# Nanobody substitutions against a fibronectin type-III domain-containing protein

The target is a fibronectin type-III domain-containing protein from Aculeata.

Target sequence: MGGGGSVQMPTGKPIITSAHNTSATSIYLAWKAPSPDTIHGEFLGYRIGYKPRDKPHMEEKEVYIRNPAIDNHTIRNLQTYTQYLVSLQVFNPEGHGPATTISVMTDEGEVVPFNHPIPGIRPLT

Starting nanobody (numbered sequentially): QLQLVESGGGLVQAGGSMRLSCAASRNIRFYVMGWHRQAPGKQRELVAKIFLRTPEYADSVKGRFTISRDNTKNTVYLQMNSLKVEDTAVYYCAARPIDTGERYWGQGTQVTVSS

Backbone model:
Amino acid sequence: MGGGGSVQMPTGKPIITSAHNTSATSIYLAWKAPSPDTIHGEFLGYRIGYKPRDKPHMEEKEVYIRNPAIDNHTIRNLQTYTQYLVSLQVFNPEGHGPATTISVMTDEGEVVPFNHPIPGIRPLT
Amino acid sequence: QLQLVESGGGLVQAGGSMRLSCAASRNIRFYVMGWHRQAPGKQRELVAKIFLRTPEYADSVKGRFTISRDNTKNTVYLQMNSLKVEDTAVYYCAARPIDTGERYWGQGTQVTVSS
């Protein structure tokens, strides 16, 4: 049974429309809001949570976007060559809705010349 | 700027219950409010946090502890049930505004669980 109007947490998930690294230490996200009927109150904005996939006990880092009109964000200062679990959800005055969760890999960091292959050895991919 | 005052700590027998309170000097609606604890010789660790009405708990306390808030009193609570000796620690109230990320701390309240 759906809750009574504006006094429940959102029930809809954002739809992620783009998710990719933009550097070795950053990830770009773009999305669409869920249906307005699923917000169930004042639409306050979005919460993004993220952490390395291989550290499941680590507390997620959080970004709150207090403008529901925003539909993209770049997460910065990430570890290089790391798979991140990224969660995106809306919030209203009652709390968070369900999260859409995806996995995104940051790019490799620049390999300094000392670590580069000597001529005649195949380069790293 | 934001002041946090914890109360409710003390001595309790294992298996017992205790409720901690944290009074904030300002409206806390758009703060992530939380409780952390630090046992002797250990690092401070998150126990529970809450934003609006959405709580989150450390695995070690799930099912035993409940965080709640009363925005009309600018107060956050930690109800601790089925207490264990390993819950002995100084408990700190924490507040982080969602906009800036700097965290504010209370002075802490001692919780001691005797066997």
């Amino acid at each position: 049974m759906g809750g009574g109007g504006s006094v429940q947490m959102p029930t809809g998930k954002p739809i992620i429309t783009s998710a990719h690294n933009t550097s070795a230490t950053s990830i770009y996200l773009a999305w669409k809001a869920p249906s307005p009927d699923t917000i169930h109150g004042e639409f306050l904005g979005y919460r993004i949570g993220y952490k390395p996939r291989d550290k499941p006990h680590m507390e997620e880092k959080e970004v709150y976007i207090r403008n529901p009109a925003i539909d993209n964000h770049t997460i910065r200062n990430l570890q290089t060559y790391t798979q991140y679990l990224v969660s995106l959800q809306v919030f209203n005055p009652e709390g968070h809705g369900p999260a859409t969760t995806i996995s995104v890999m940051t790019d490799e960091g620049e390999v300094v010349p000392f670590n580069h292959p000597i001529p005649g050895i195949r380069p790293l991919t | 700027q934001l002041q946090l005052v914890e109360s409710g700590g003390g001595l309790v027998q294992a298996g017992g219950s205790m409720r901690l309170s944290c009074a904030a000097s300002r409206n806390i609606r758009f703060y992530v409010m939380g409780w952390h604890r630090q046992a002797p010789g250990k690092q401070r660790e998150l126990v529970a946090k809450i934003f609006l009405r959405t709580p989150e708990y450390a695995d070690s306390v799930k099912g035993r502890f409940t965080i709640s808030r009363d925005n009309t009193k600018n107060t956050v609570y930690l109800q601790m049930n089925s207490l264990k000796v390993e819950d002995t620690a100084v408990y700190y109230c924490a507040a982080r505004p969602i906009d800036t990320g700097e965290r504010y701390w209370g002075q802490g309240t001692q919780v001691t669980v005797s066997s």

All structures and substitution effects here come from computational prediction, not measurement.

## Round 1: L52R

Binder L52, in CDR2, rests against target loop residues P93 and G95. Is the L52R variant a stronger or weaker binder than the starting design?

Prediction: A much weaker one. No reliable pose emerges, so the cause is unclear.

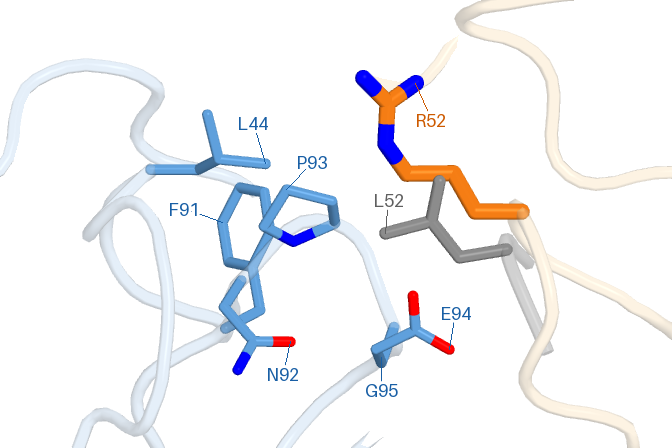
L52R near target P93, E94 and G95, with the old side chain gray, the new one orange and target residues blue. Only one of the repeated predictions is pictured each time, with dashes for its possible hydrogen bonds; the discussion ignores those that don't recur across predictions.

## Round 2: P97D

Binder P97, in CDR3, has no lasting contact with the target. Does P97D affect binding?

Prediction: It seems to: binding improves greatly, making this the running best. D97 has no lasting contact either, so the gain may reflect loop flexibility or charge.

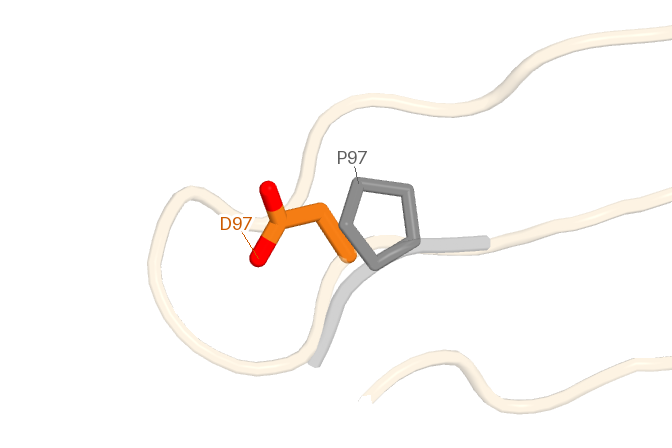
P97D, with no target residue near enough to draw.

## Round 3: I98L

Binder I98, in CDR3, lies against Y64 on a target strand. Does I98L damage the interface?

Prediction: Yes, binding likely suffers badly. The variant cannot be placed reliably. Leucine and isoleucine are equally large, which suggests that branching matters here.

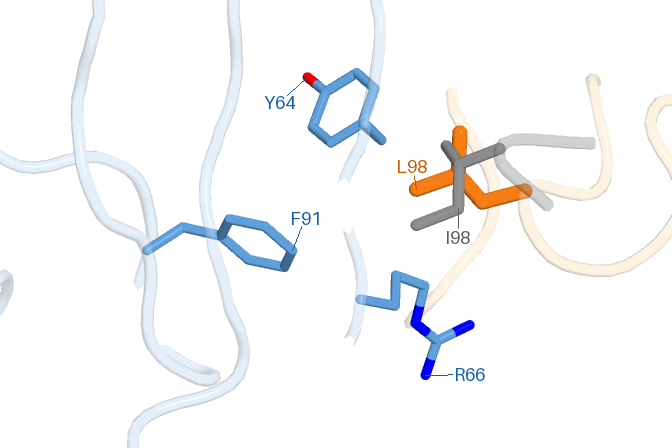
I98L near target Y64, R66 and F91.

## Round 4: T54L

Binder T54, in CDR2, touches target H96 and hydrogen-bonds to its backbone. Is the binder improved by T54L?

Prediction: It appears not; binding worsens. L54 touches target M9 and H96 but lacks the hydroxyl for that bond, a plausible cost. Binder V32 and L46 also lose contact with target Y64 and E59, respectively.

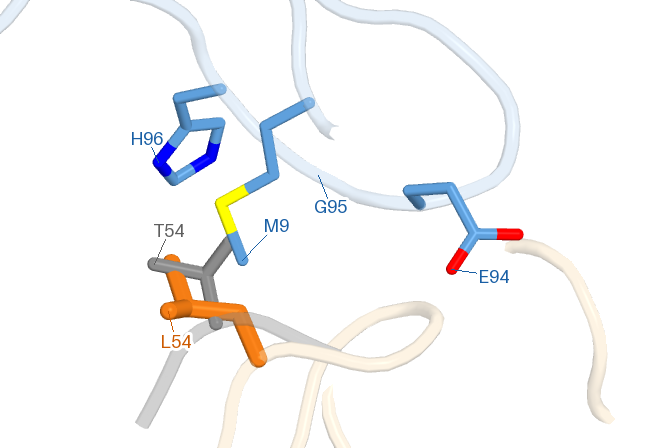
T54L near target M9 and H96.

## Round 5: E56D

Binder E56, in CDR2, sits near target E62, another negative charge. Which better describes the E56D variant: stronger than the running best, or weaker?

Prediction: Neither; it binds about equally and is not kept. The shorter D56 avoids target E62, suggesting that the repulsion costs little.

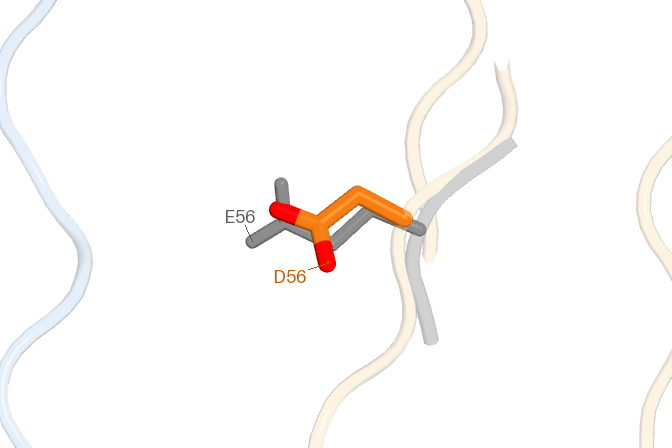
E56D, with no target residue near enough to draw.

## Round 6: L52Y

Binder L52 touches target P93 and G95. Does L52Y change how well the binder binds?

Prediction: It seems to: binding weakens sharply. Y52 meets target P93 and E94, and its ring may fit this loop poorly. Binder E56 gains a salt bridge to target R47 but also approaches the like-charged target E60.

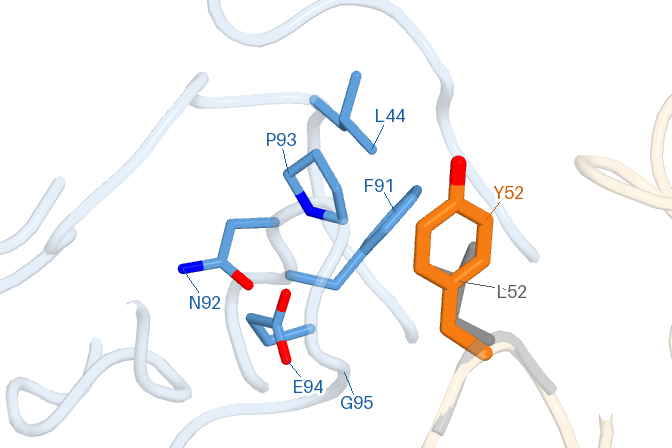
L52Y near target P93, E94 and G95.

## Round 7: R29T+F30L+F51Y

In the binder's CDR1, R29 grazes target E42 and P93, while F30 touches target L44 and R66. Binder F51, in CDR2, lies against target Y64 and F91. Does R29T+F30L+F51Y harm the interface?

Prediction: Yes, binding likely suffers severely. No dependable pose is found. Disturbed aromatic packing is plausible, but no single substitution can be blamed.

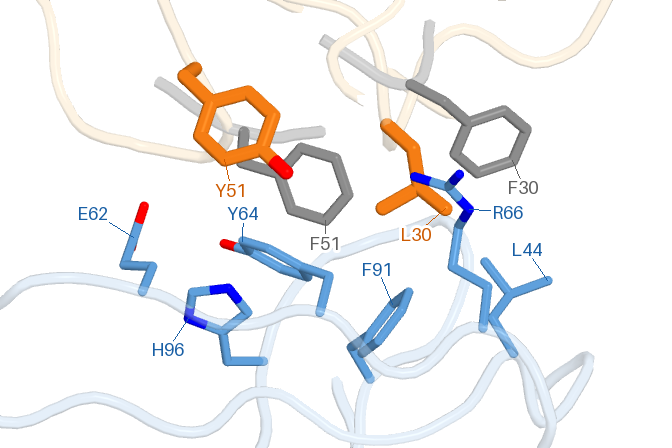
F30L and F51Y near target L44, Y64, R66 and F91.

## Round 8: L52R+P55T+E56D

Binder L52 touches target P93 and G95, binder P55 has no stable contact, and binder E56 sits near target E62. Is the binder improved by L52R+P55T+E56D?

Prediction: It appears not; binding worsens greatly. R52 lies along target P93, E94 and G95 and hydrogen-bonds to the P93 backbone, while T55 and D56 make no lasting contact. These contacts do not explain the loss.

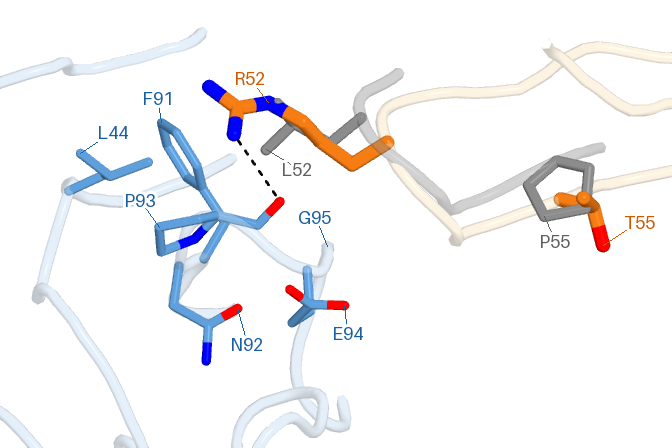
L52R and P55T with target P93, E94 and G95.

## Round 9: F51L+R96Y+I98F

Binder F51 touches target Y64 and F91, binder R96 brushes target E62, and binder I98 meets target Y64. Does F51L+R96Y+I98F give a stronger or weaker binder than the running best?

Prediction: A far weaker one. Its placement is uncertain. Reshaping both side chains beside target Y64 may spoil the fit, though R96Y could also contribute.

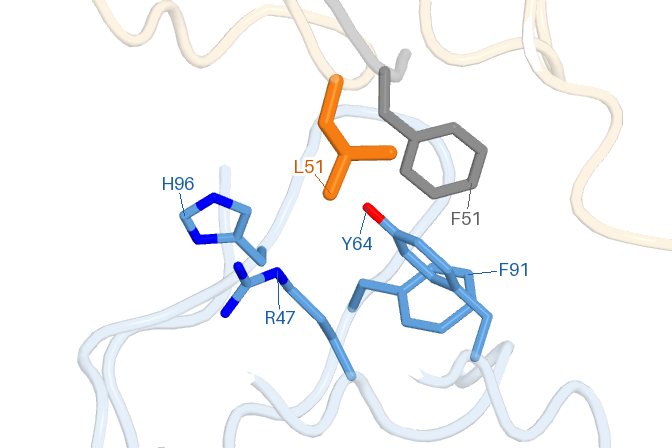
F51L near target Y64 and F91.

## Round 10: K49Y

Binder K49, in CDR2, forms salt bridges with target E59 and E62. Does K49Y affect binding?

Prediction: It seems to: binding weakens. Y49 finds no steady partner, and binder R53 loses its backbone hydrogen bond to target E94. The acidic E59 and E62 patch probably favors a positive side chain.

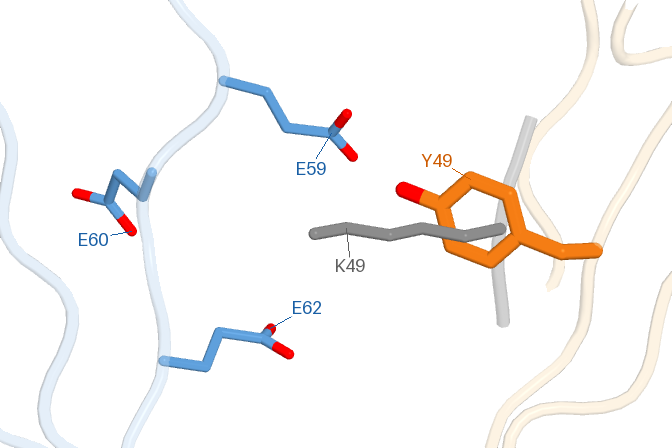
K49Y near target E59, E60 and E62.

## Round 11: L52Y+R53A+R96Y

Binder L52 touches target P93 and G95, and binder R96 grazes target E62. Binder R53 holds target E94 through packing, a salt bridge and a backbone hydrogen bond. Does L52Y+R53A+R96Y damage the interface?

Prediction: Yes, binding likely suffers heavily. No trustworthy pose results. L52Y is already costly alone, and alanine cannot replace the salt bridge of R53.

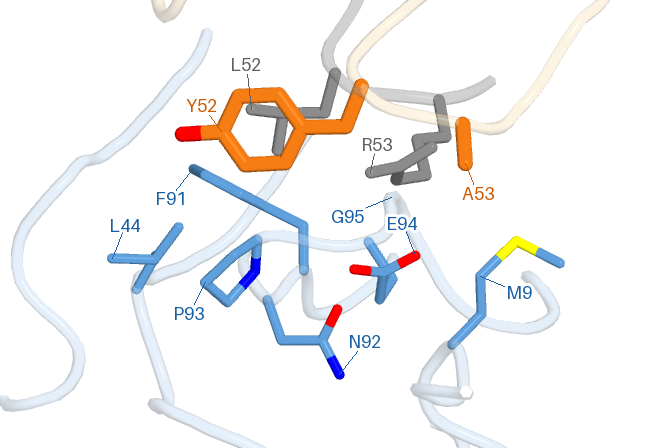
L52Y and R53A near target P93, E94 and G95.

## Round 12: R29W+T54Q+I98V

Binder R29 brushes target E42 and P93, binder T54 hydrogen-bonds to target H96, and binder I98 touches target Y64. Is the binder improved by R29W+T54Q+I98V?

Prediction: It appears not; binding worsens. W29 rests on target P93, Q54 hydrogen-bonds to target H96, and V98 touches target Y64 and R66. However, binder L52 loses target G95, and binder R53 loses its backbone bond to target E94. Those losses may outweigh the gains.

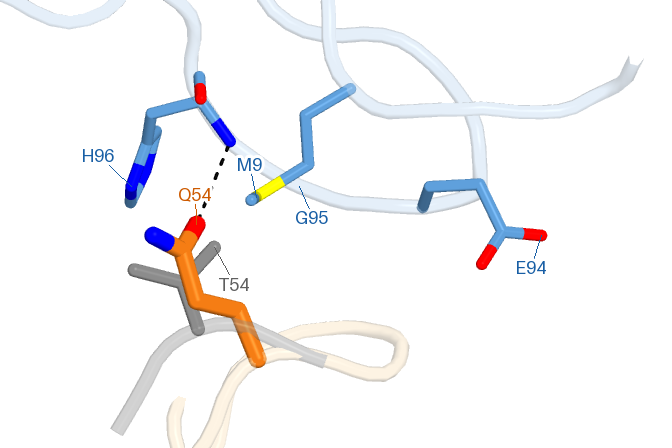
T54Q near target M9, G95 and H96.

## Round 13: R29I+Y31F+E56D

Binder R29 grazes target E42 and P93, binder Y31 has no lasting contact, and binder E56 lies near target E62. Is the R29I+Y31F+E56D variant stronger or weaker than the running best?

Prediction: Weaker. None of the new residues steadily touches the target, so contacts offer little explanation. E56D is neutral alone, which points tentatively to the CDR1 substitutions.

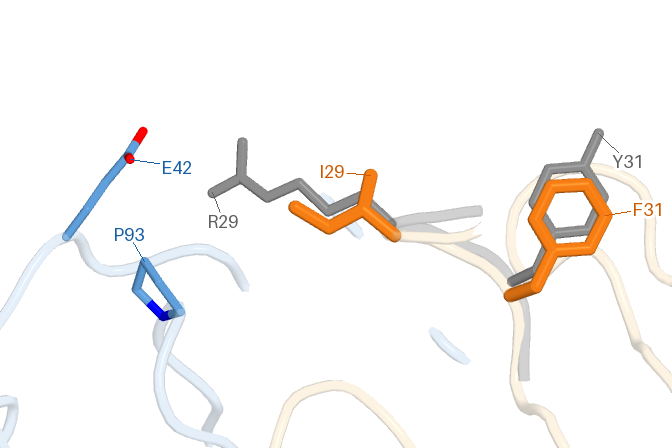
R29I and Y31F with target E42 and P93.

## Round 14: R29D+L52R+E56D

Binder R29 skims target E42 and P93, binder L52 touches target P93 and G95, and binder E56 neighbors target E62. Does R29D+L52R+E56D affect binding?

Prediction: It seems to: binding improves, and all three join P97D in the running best. R52 hydrogen-bonds to the target P93 backbone and lies along P93, E94 and G95. D29 and D56 lack stable contacts, and binder F30 loses target L44.

R52 makes the same contacts in round 8, so they cannot explain the gain alone. The difference is having R29D and retaining P55; perhaps D29 offsets the added positive charge.

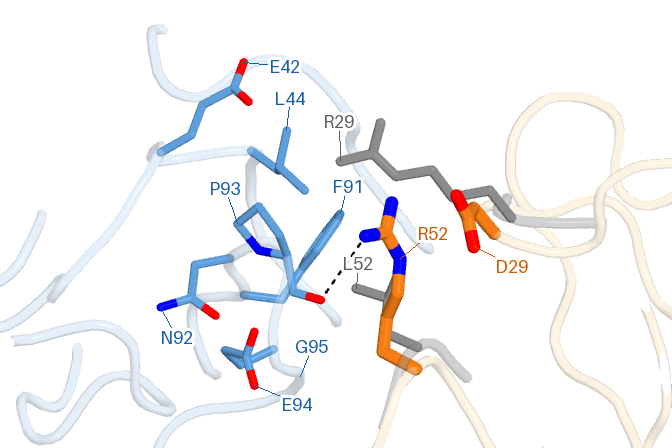
L52R and R29D with target E42, P93, E94 and G95.

## Round 15: D99N

Binder D99, in CDR3, forms a salt bridge with target R66. Does D99N harm the interface?

Prediction: Yes, binding likely suffers greatly. N99 hydrogen-bonds to target R66, while binder R96 loses its bond to the target E62 backbone. Asparagine is similar in size but neutral, so the charge probably matters.

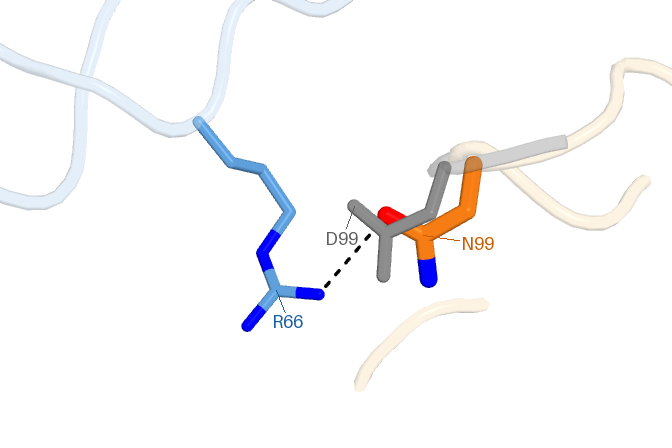
D99N near target R66.

## Round 16: R52L

Binder R52 lies along target P93, E94 and G95, hydrogen-bonding to the P93 backbone. Is the binder improved by R52L?

Prediction: It appears not; binding worsens sharply. L52 touches target F91, P93 and G95, but its side chain cannot hydrogen-bond. This reversal isolates arginine as valuable in the present sequence, although rounds 1 and 8 show that its value depends on other binder residues.

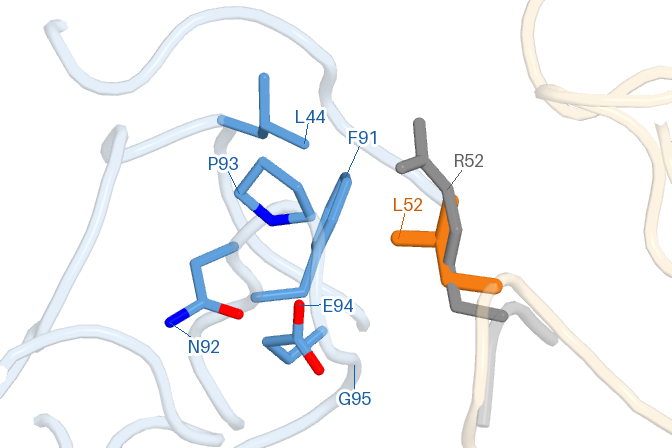
R52L near target F91, P93 and G95.

## Round 17: I98A

Binder I98 now sits against target Y64 and F91. Does I98A give a stronger or weaker binder than the running best?

Prediction: A much weaker one. A98 still touches target Y64 but no longer reaches F91, probably leaving this aromatic patch underfilled. Binder D59 also loses its hydrogen bond to target H57.

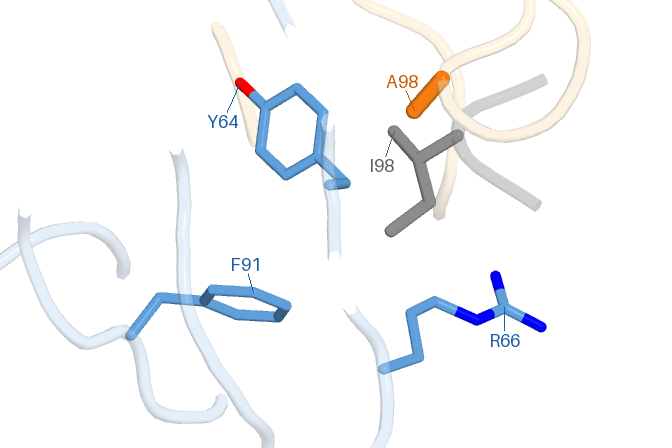
I98A near target Y64, R66 and F91.

## Round 18: F51A+R52Y+R96S

Binder F51 touches target Y64 and F91, while binder R52 and R96 hydrogen-bond to the backbones of target P93 and E62, respectively. Does F51A+R52Y+R96S affect binding?

Prediction: It seems to: binding weakens drastically. The variant has no reliable pose. Lost packing and hydrogen bonds may both contribute, but their effects cannot be separated.

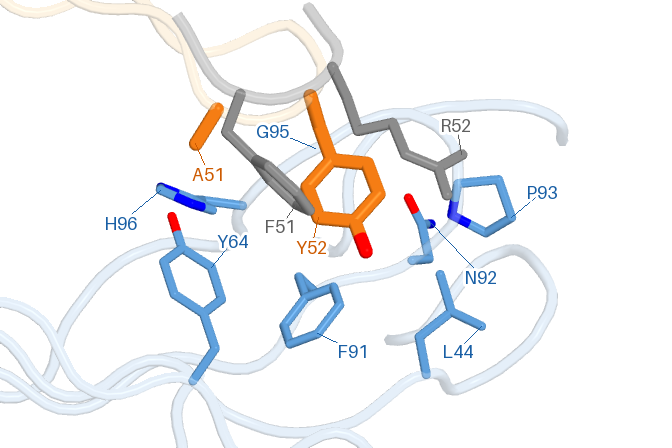
R52Y and F51A, overlaid on the earlier design's pose, near target Y64, F91 and P93.

## Round 19: F30D+V32L+T54K

Binder F30 and V32 touch target R66 and Y64, respectively, and binder T54 hydrogen-bonds to the target H96 backbone. Does F30D+V32L+T54K damage the interface?

Prediction: Yes, binding likely suffers severely. The binder's position is uncertain. Losing a ring, crowding target Y64 or removing the threonine hydroxyl could each be responsible.

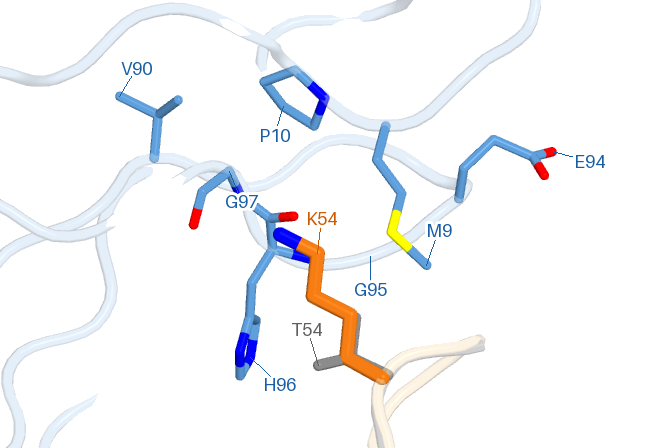
T54K, overlaid on the earlier design's pose, near target M9, G95 and H96.

## The overall best design

The round 14 design carries R29D+L52R+E56D+P97D. It has a confidently modelled interface and is predicted to bind far better than the start.

Final sequence: QLQLVESGGGLVQAGGSMRLSCAASRNIDFYVMGWHRQAPGKQRELVAKIFRRTPDYADSVKGRFTISRDNTKNTVYLQMNSLKVEDTAVYYCAARDIDTGERYWGQGTQVTVSS

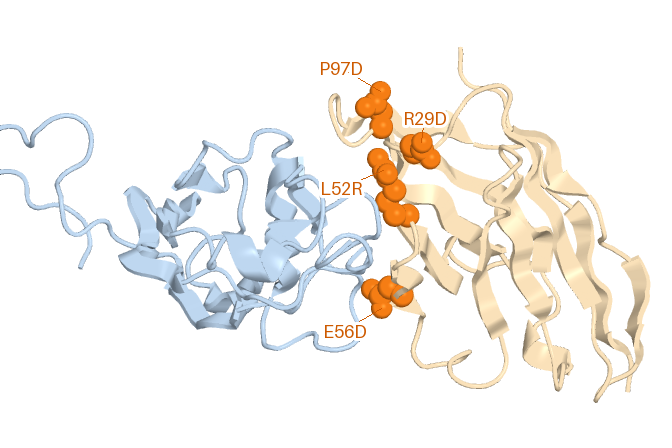
The final complex, with the target pale blue, the binder pale orange and side chains that differ from the start as orange spheres.

## What this target wants from a binder

The predictions favor closely fitted hydrophobic side chains against target Y64 and F91. That means isoleucine at binder position 98 and probably phenylalanine at 51, which is changed only in combinations. Around this patch they favor complementary charges: binder K49 for target E59 and E62, and binder D99 for target R66.

Along the target loop from P93 to H96, the favored design hydrogen-bonds to the backbone through binder R52, R53 and T54. Arginine at 52 helps only in the sequence that also carries D29 and D56 and retains P55. Aspartate at binder position 97 is strongly favored over proline despite making no steady contact.

The predictions argue against neutralizing binder K49 or D99, shrinking or rebranching I98, and placing tyrosine at 52 or leucine at 54. Added contacts alone do not ensure better predicted binding.